# Reading a minibinder interface on a Pedobacter DUF4625 protein

The target, a DUF4625 domain-containing protein from Pedobacter: MFKKNILAALVILSLASCNPIGEKVAEIPLSAGEIGSTNPIDLKKGDVITIWSKIAERSDKEGGAAFKIKYNVESNGQNIVFDTLRVNEGNHKINAEKTTESYTQSSSAGDSTKYYTLKQFEIENKKITIPHDGKYNFDFKLVNGDYGLFNNDMLIILRKTK

The starting design, a 69-residue minibinder: SREQLFRIEIYLRLLEDDGRDPEFIEKLRAALSSGDREALRRLVAEAANNPERASRYREVVEAIEAYLQ

Co-folded model of the target and the binder:
């Protein structure tokens, strides 16, 4: 019994360690100019939902540091939040990587090698405490929908931490 | 229903701030506020059949179609 209880405590601590940022409840790809929405999500009063941006940005100049997302949180036709977040601001930045990539660009003057930086990271932009039991919709849209010279990948991830 | 109209308005608020296509958004709002169902059907068809609008307005089109049903 005591060894079983100790082992259970260690397992609980390991599970908390393995997923300290919460469990994914939705992933929403964002394309420039389009709205990204969730299906209704069943939530309870006191649940904590975090909004994360996962970004893969390619740039040879100023990147997507100025990217903003308007978002809406709604339950039963009642708006809970309608606000803006900046994709590069928040807490708990994870999986940050920076690499240099290259390509050949042809012109009338001949071929040249061009370089760009690929930046990837995930960051918690917002935290929302759920005010009532119900079905919730989350909606997102990029403000200033041109977010880079190269194809940028942006994914919104909703996580439940409680 | 009022919940459907509220959702459509949320989508329009999300779309309007990037400065794209403001005249079309205004037409949608005017048709919604006046309850002009034929104008809404025409505008929805216009958005769905225009390659430049179809993906941008997908959620709005679906929401208005559900509202008109």
């Amino acid at each position: 019994m005591f060894k079983k209880n100790i082992l259970a405590a260690l397992v609980i601590l390991s599970l908390a360690s393995c997923n300290p940022i919460g469990e994914k409840v939705a992933e929403i790809p964002l394309s420039a100019g389009e709205i990204g929405s969730t299906n209704p999500i069943d939530l309870k009063k006191g649940d904590v939902i975090t909004i994360w941006s996962k970004i893969a940005e390619r740039s040879d100049k100023e990147g997507g540091a100025a990217f903003k997302i308007k978002y809406n949180v709604e339950s039963n036709g009642q708006n809970i939040v309608f606000d803006t977040l900046r994709v590069n601001e928040g807490n708990h930045k994870i999986n940050a990587e920076k690499t240099t990539e290259s390509y050949t660009q042809s012109s009338s003057a001949g071929d040249s090698t061009k370089y760009y930086t690929l930046k990837q990271f995930e960051i918690e932009n917002k935290k929302i405490t759920i005010p009532h039991d119900g079905k919730y919709n989350f909606d997102f849209k990029l403000v200033n929908g041109d977010y880079g010279l190269f194809n940028n990948d942006m994914l919104i991830i909703l996580r439940k931490t409680k | 229903s009022r919940e459907q109209l509220f959702r459509i308005e949320i989508y329009l608020r999300l779309l309007e701030d990037d400065g794209r296509d403001p005249e079309f958004i205004e037409k949608l709002r005017a048709a919604l506020s006046s309850g002009d169902r034929e104008a809404l059907r025409r505008l929805v068809a216009e958005a769905a059949n225009n390659p430049e609008r179809a993906s941008r307005y997908r959620e709005v089109v679906e929401a208005i179609e559900a509202y008109l049903q």

The site lies mostly on target strands, where the nonpolar Ile35 and Phe82 sit among the charged Lys70, Glu74, Asp139 and Lys141. Loops add Gly33, Glu34, Gly77 and Asn144. The binder meets this surface with helix 1, which includes positions 3 to 18, and helix 4, which includes 55 to 59.

All structures and binding effects here come from computation, not experiment. Each mutant is built on, and compared with, the best design so far, called the template. Substitutions are always in the binder.

## Glu3Asp + Ile10Met

Q: Glu3 sits near the target's like-charged Glu74, and Ile10 rests on its Asn72. Is Glu3Asp + Ile10Met predicted to outperform the template?

A: No, it underperforms badly, and no reliable binding position emerges. With no contacts to inspect, neither substitution can be singled out.

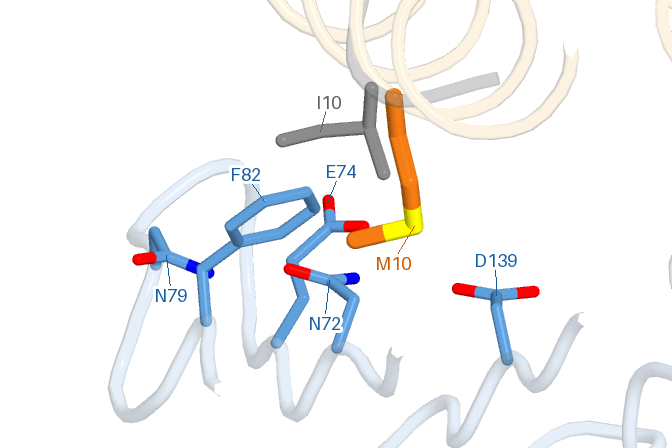
Ile10Met is overlaid on the template's pose near Asn72 and Phe82, with the old side chain gray, the new one orange and target residues blue. In every panel, a dashed line is a polar contact in that particular model; a bond that most other predictions lack is treated as absent in the text.

## Asp17Glu

Q: Asp17 lies against the target's Lys70. What happens to predicted binding with Asp17Glu?

A: It falls sharply, again without a dependable pose. The charge is unchanged and the side chain only one carbon longer, so the cause is unclear.

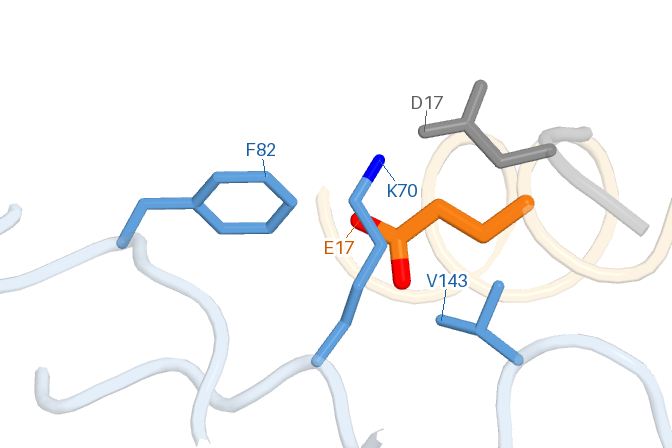
Asp17Glu is overlaid on the template's pose near Lys70 and Phe82.

## Glu59Leu

Q: Glu59, on helix 4, leans on the target's Ile35. Is the target expected to be bound less tightly after Glu59Leu?

A: No, more tightly, and this mutant becomes the template. Leucine touches the same Ile35, probably giving it a better nonpolar partner without the cost of shielding a charge from water.

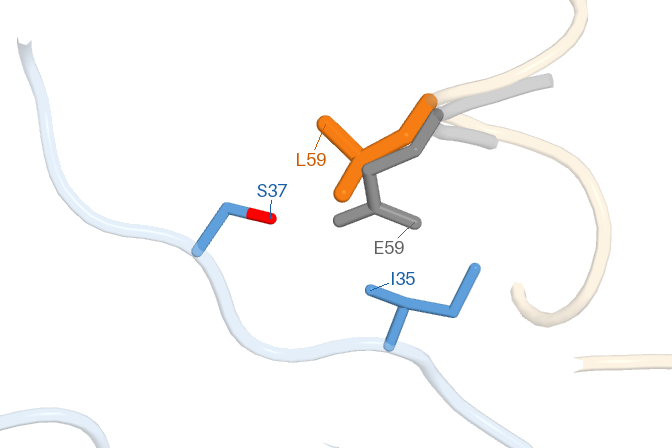
Glu59Leu is shown beside Ile35 and Ser37.

## Tyr11Gln + Leu15Phe

Q: Tyr11 and Leu15 both contact the target's Ile35, and Leu15 also reaches Lys141. With Tyr11Gln + Leu15Phe, does the modelled hold change?

A: Yes, it loosens greatly. Both new residues keep those partners, but Arg7 slips off the target's Asn137 and Ser55 has less contact with Glu34. Polar glutamine may suit Ile35 poorly, or the bulky phenylalanine may displace its neighbors.

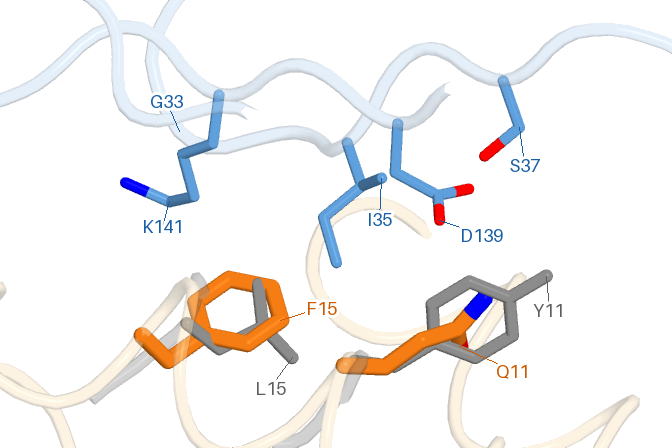
Tyr11Gln and Leu15Phe are shown around Ile35 and Lys141.

## Arg7Leu

Q: In this template, Arg7 forms salt bridges with the target's Glu74 and Asp139 and touches Asn137. Is Arg7Leu predicted to bind better?

A: No, far worse. The binder adopts a different pose, with Leu7 against Ile35 and Lys141. Leucine cannot pair with the two acids, which suggests that arginine's salt bridges hold helix 1 in register.

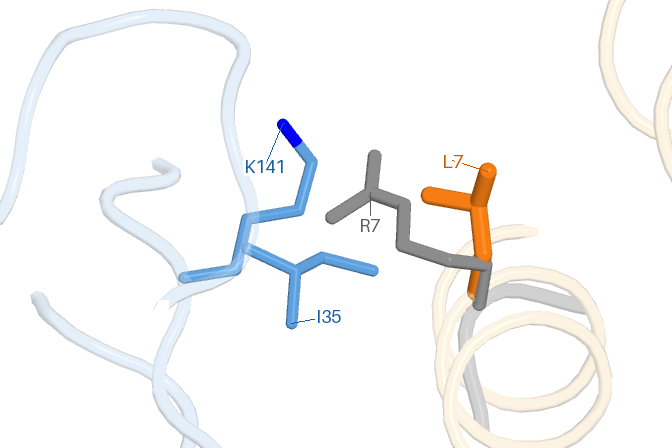
Arg7Leu is shown in superimposed binders near Ile35 and Lys141.

## Leu15Ala + Asp17Phe

Q: Leu15 contacts the target's Ile35 and Lys141, while Asp17 now makes a salt bridge with Lys70. How does predicted binding respond to Leu15Ala + Asp17Phe?

A: It drops steeply. Ala15 hardly reaches its partners, and Phe17 lies on Lys70 and Phe82 but cannot form the salt bridge. Thinner cover over Ile35 is a plausible cause, though the substitutions are not tested apart.

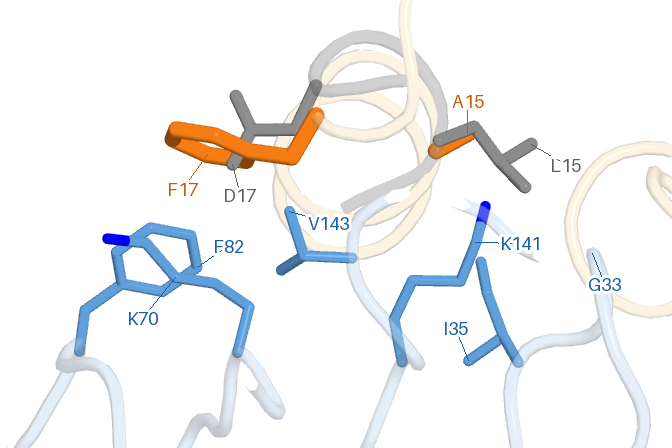
Leu15Ala and Asp17Phe are shown with Ile35, Lys70, Phe82 and Lys141.

## Phe6Lys

Q: Phe6 spreads across the target's Glu74, Gly77, Gln78 and Asn79. Does Phe6Lys weaken the predicted grip?

A: No, it is about equally tight, and the template stays. Lys6 trades that packing for a hydrogen bond to the Gly77 backbone. This polar patch apparently has little need of an aromatic ring.

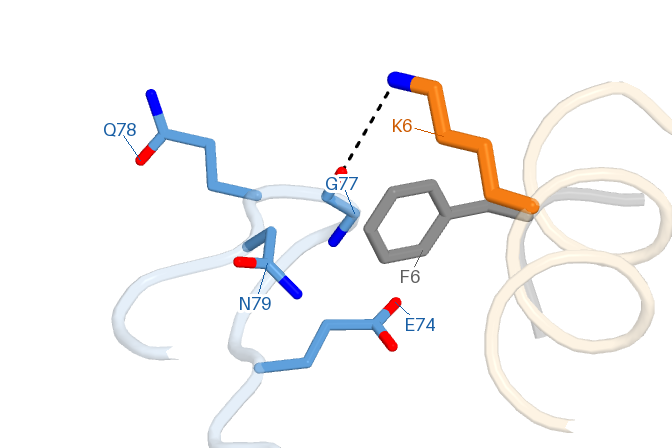
Phe6Lys is shown near Glu74, Gly77, Gln78 and Asn79.

## Arg56Ser

Q: Arg56 sits close to another positive charge, the target's Lys141. With Arg56Ser, does the modelled binder hold on any differently?

A: Not really. Ser56 removes the like-charge pairing and hydrogen bonds to the Gly33 backbone, but Ser55 loses its hydrogen bond to the target's Glu34. These effects may cancel.

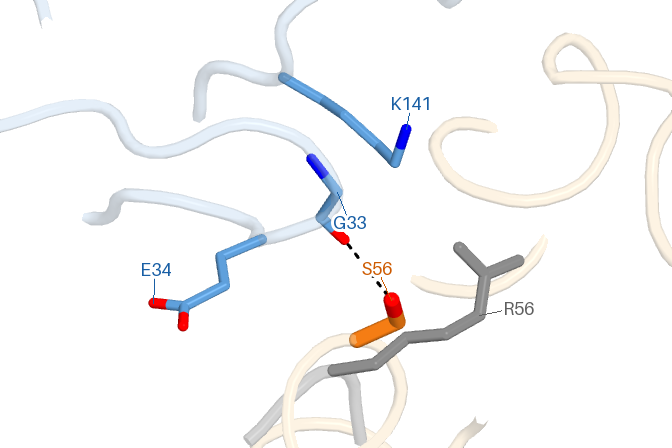
Arg56Ser is shown with Gly33, Glu34 and Lys141.

## Phe6Asn + Tyr11Phe

Q: Phe6 covers the patch around the target's Gly77, and Tyr11 rests on Ile35. Is Phe6Asn + Tyr11Phe predicted to outperform the template?

A: Yes, and both substitutions carry forward. Asn6 only grazes Gly77, while Phe11 stays on Ile35. Dropping tyrosine's hydroxyl may suit that nonpolar contact, but either substitution could supply the gain.

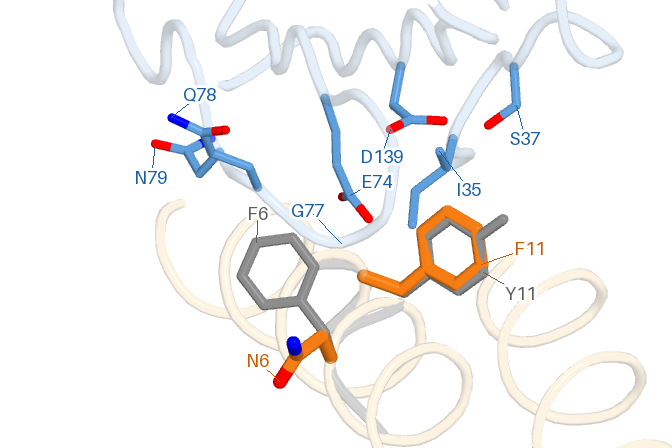
Phe6Asn and Tyr11Phe are shown with Gly77 and Ile35.

## Arg13Lys + Asp17Pro

Q: Arg13 lies on the target's Phe82, and Asp17 pairs with Lys70. Where does Arg13Lys + Asp17Pro take predicted binding?

A: It stays put. Lys13 keeps the Phe82 contact, and Pro17 touches Lys70 without a salt bridge. That charge pair seems dispensable here.

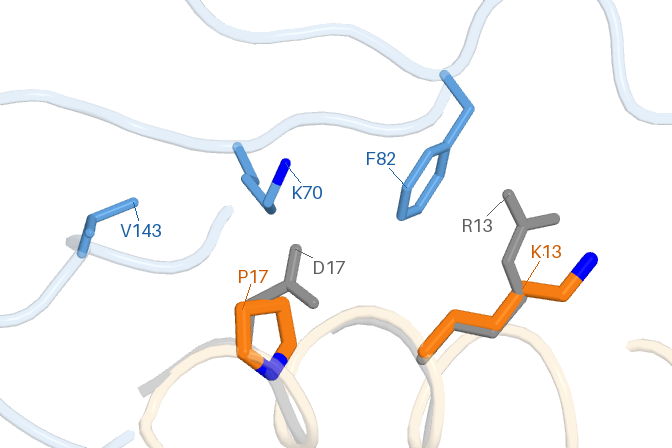
Arg13Lys and Asp17Pro are shown near Phe82 and Lys70.

## Asp17Glu + Ser55Arg

Q: Asp17 pairs with the target's Lys70, and Ser55 hydrogen bonds to its Glu34. Is binding expected to be looser after Asp17Glu + Ser55Arg?

A: No, tighter, and this becomes the template. Arg55 forms a salt bridge with Glu34, while Glu17 touches Lys70 without one. Nearby, Asp18 reaches the target's Asn144 and Arg56 hydrogen bonds to the Gly33 backbone.

The new charge pair is an attractive explanation, but Ser55Arg is never tested alone. Asp17Glu fared very badly in the starting design, so its effect may depend on its surroundings.

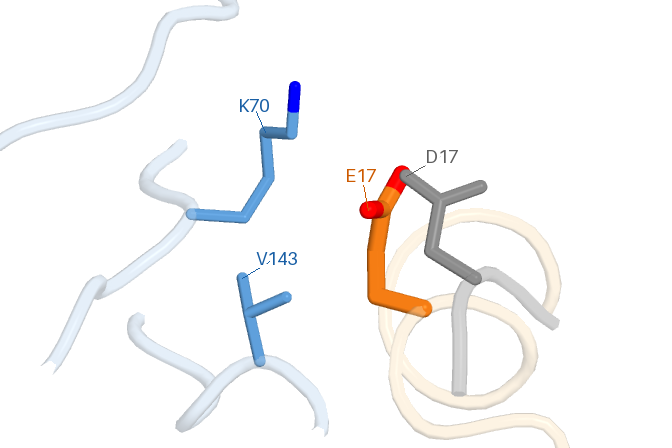
Asp17Glu is shown beside Lys70 and Val143.

## Gln4His

Q: Gln4 makes no lasting contact with the target. Does Gln4His alter the predicted hold?

A: No, it is much as before. His4 also stays clear of the target, so it probably has little to gain or lose.

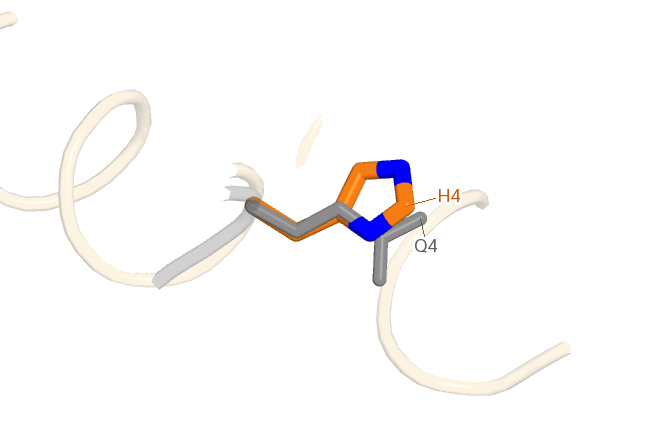
Gln4His is shown with no target residue close enough to draw.

## Glu3His

Q: Glu3 now rests against the target's Gly77. Is Glu3His predicted to beat the template?

A: No, it is on par. His3 only brushes Glu74 and Gly77, and Asp18 loses touch with Asn144. Neither contact appears to contribute much.

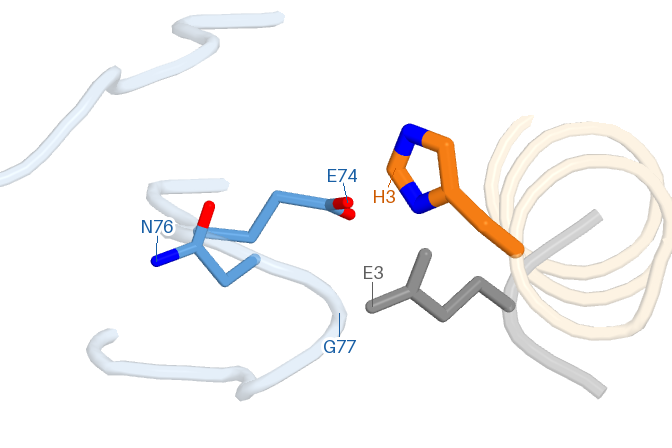
Glu3His is shown near Glu74, Asn76 and Gly77.

## Asp18Tyr + Leu59Ile

Q: Asp18 forms a salt bridge with the target's Lys141 and touches Asn144, while Leu59 sits on Ile35. What does Asp18Tyr + Leu59Ile do to predicted binding?

A: It decreases. Ile59 retains Ile35, but Tyr18 finds no stable partner. Contacts around the target's Lys70 rearrange, with the backbone at binder positions 13 and 14 engaging it as Glu17 lets go. The missing salt bridge is a likely contributor, though isoleucine's different shape could also matter.

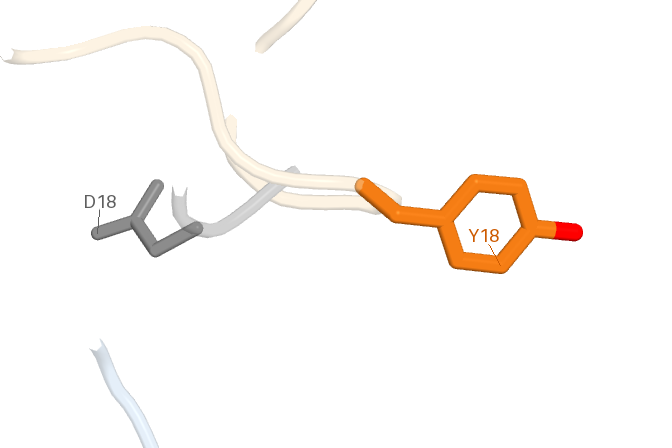
Asp18Tyr is shown in superimposed binders, with no target residue close enough to draw.

## Arg56Trp + Leu59Arg

Q: Arg56 hydrogen bonds to the target's Gly33 backbone near Lys141, and Leu59 covers Ile35. Is the target expected to be held less tightly after Arg56Trp + Leu59Arg?

A: Yes, less tightly. Trp56 rests on Gly33 without the hydrogen bond. Arg59 contacts Ile35 and Ser37 and bonds to the Ile35 backbone. Returning a charge to this nonpolar contact may cost more than that bond repays, but tryptophan's share is unknown.

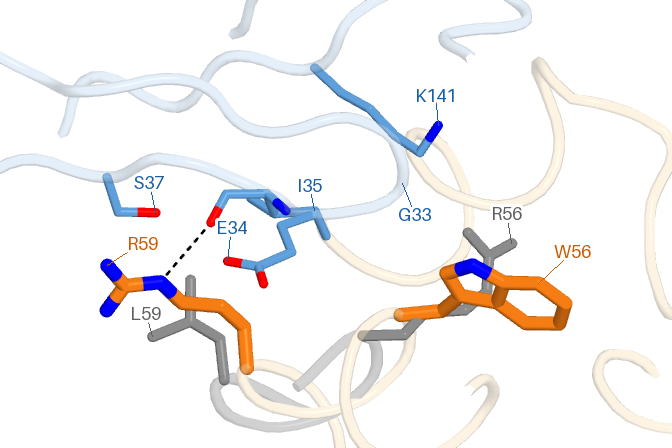
Arg56Trp and Leu59Arg are shown with Gly33, Ile35, Ser37 and Lys141.

## Arg13Leu

Q: Arg13 lies against the target's Phe82. With Arg13Leu, does the modelled binder hold on differently?

A: Not appreciably. Leu13 keeps that contact, suggesting that the ring needs only a stretch of hydrocarbon, which arginine, lysine and leucine all offer.

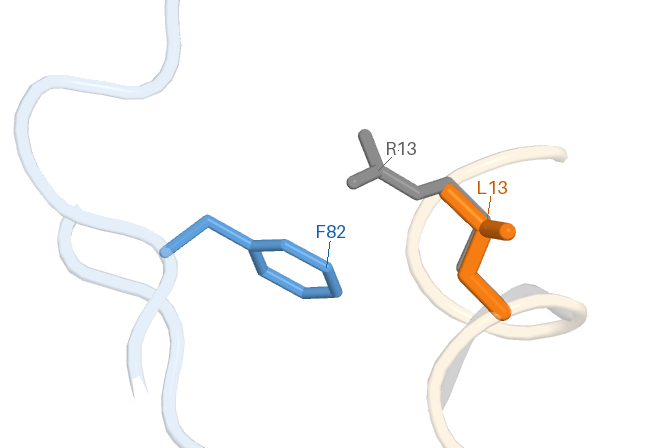
Arg13Leu is shown against Phe82.

## Asp18Ser

Q: Asp18 pairs with the target's Lys141 and touches Asn144. Is Asp18Ser predicted to outperform the template?

A: No, it underperforms. Short, neutral Ser18 scarcely reaches Lys141. Other mutants lose the Asn144 contact without harm, so this lone substitution points to the salt bridge as the useful interaction.

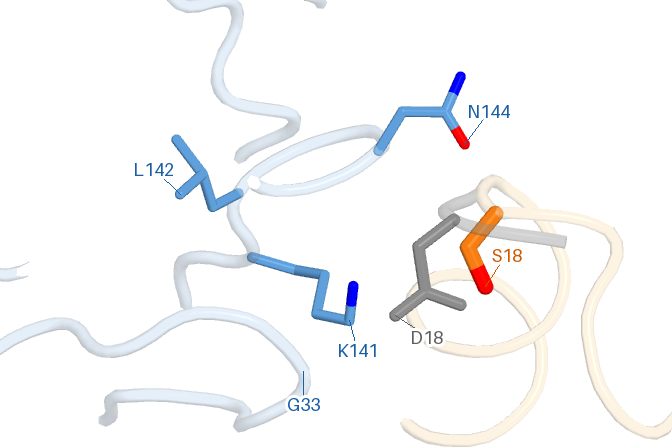
Asp18Ser is shown near Lys141 and Asn144.

## Glu17Gln

Q: Glu17 leans on the target's Lys70. What happens to predicted binding with Glu17Gln?

A: It holds steady, and Gln17 keeps the contact, so a negative charge seems optional here. The salt bridge from Arg55 to the target's Glu34 also disappears, a reason for caution about crediting it with the earlier gain.

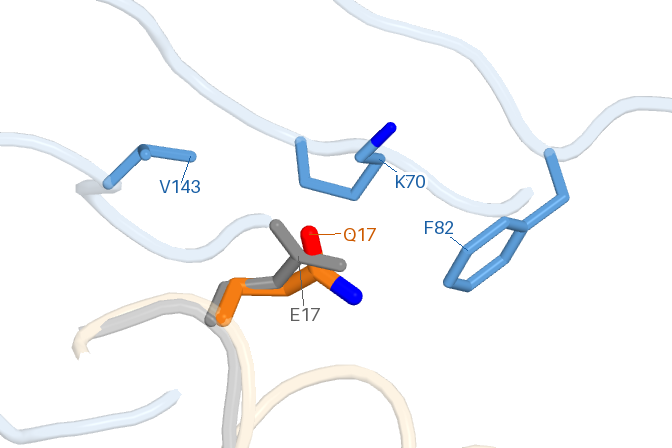
Glu17Gln is shown near Lys70 and Phe82.

## Arg13Glu + Leu14Ile

Q: Arg13 touches the target's Phe82, while Leu14 nestles among Ile35, Lys70, Phe82, Asp139 and Lys141. Is binding expected to loosen with Arg13Glu + Leu14Ile?

A: Yes, it loosens. Glu13 stays on Phe82, Ile14 keeps every partner except Asp139, and Arg56 loses its bond to the target's Gly33. Isoleucine branches closer to the backbone and may fit this central spot less well, or an acid may be unwelcome against Phe82.

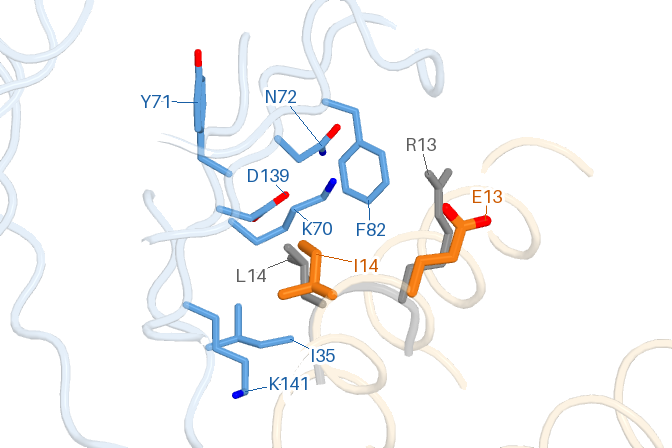
Arg13Glu and Leu14Ile are shown with Ile35, Lys70, Phe82, Asp139 and Lys141.

## The resulting design

The best design carries Phe6Asn + Tyr11Phe + Asp17Glu + Ser55Arg + Glu59Leu. It is predicted to bind far better than the start, with a confidently modelled interface.

Its sequence: SREQLNRIEIFLRLLEEDGRDPEFIEKLRAALSSGDREALRRLVAEAANNPERARRYRLVVEAIEAYLQ

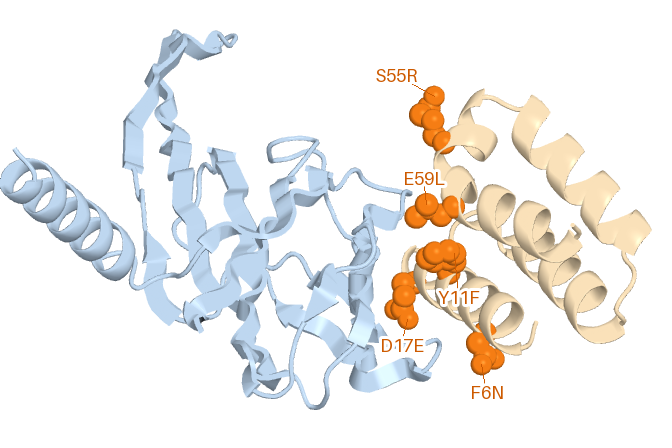
The whole final complex is shown with the target pale blue, the binder pale orange and the side chains that differ from the start as orange spheres.

## What this target wants

The predictions favor nonpolar cover over the target's Ile35, supplied by the binder's Phe11, Leu14, Leu15 and Leu59. The evidence is clearest at 59, where leucine alone improves on glutamate. Support for the others comes from paired substitutions.

They also favor matched charges around that core: binder Arg7 for the target's Glu74 and Asp139, and binder Asp18 for its Lys141. Arg55 facing the target's Glu34 belongs to the best design, though its own contribution is uncertain.

Binder positions 3, 4, 6, 13 and 56 each accept a substitution with little predicted effect. Position 17 can do without a charge, but its response varies with context.

The predictions argue against removing the charges at 7 and 18 or placing a charge at 59. More tentatively, they discourage glutamine at 11, isoleucine at 14, and either shrinking or enlarging Leu15.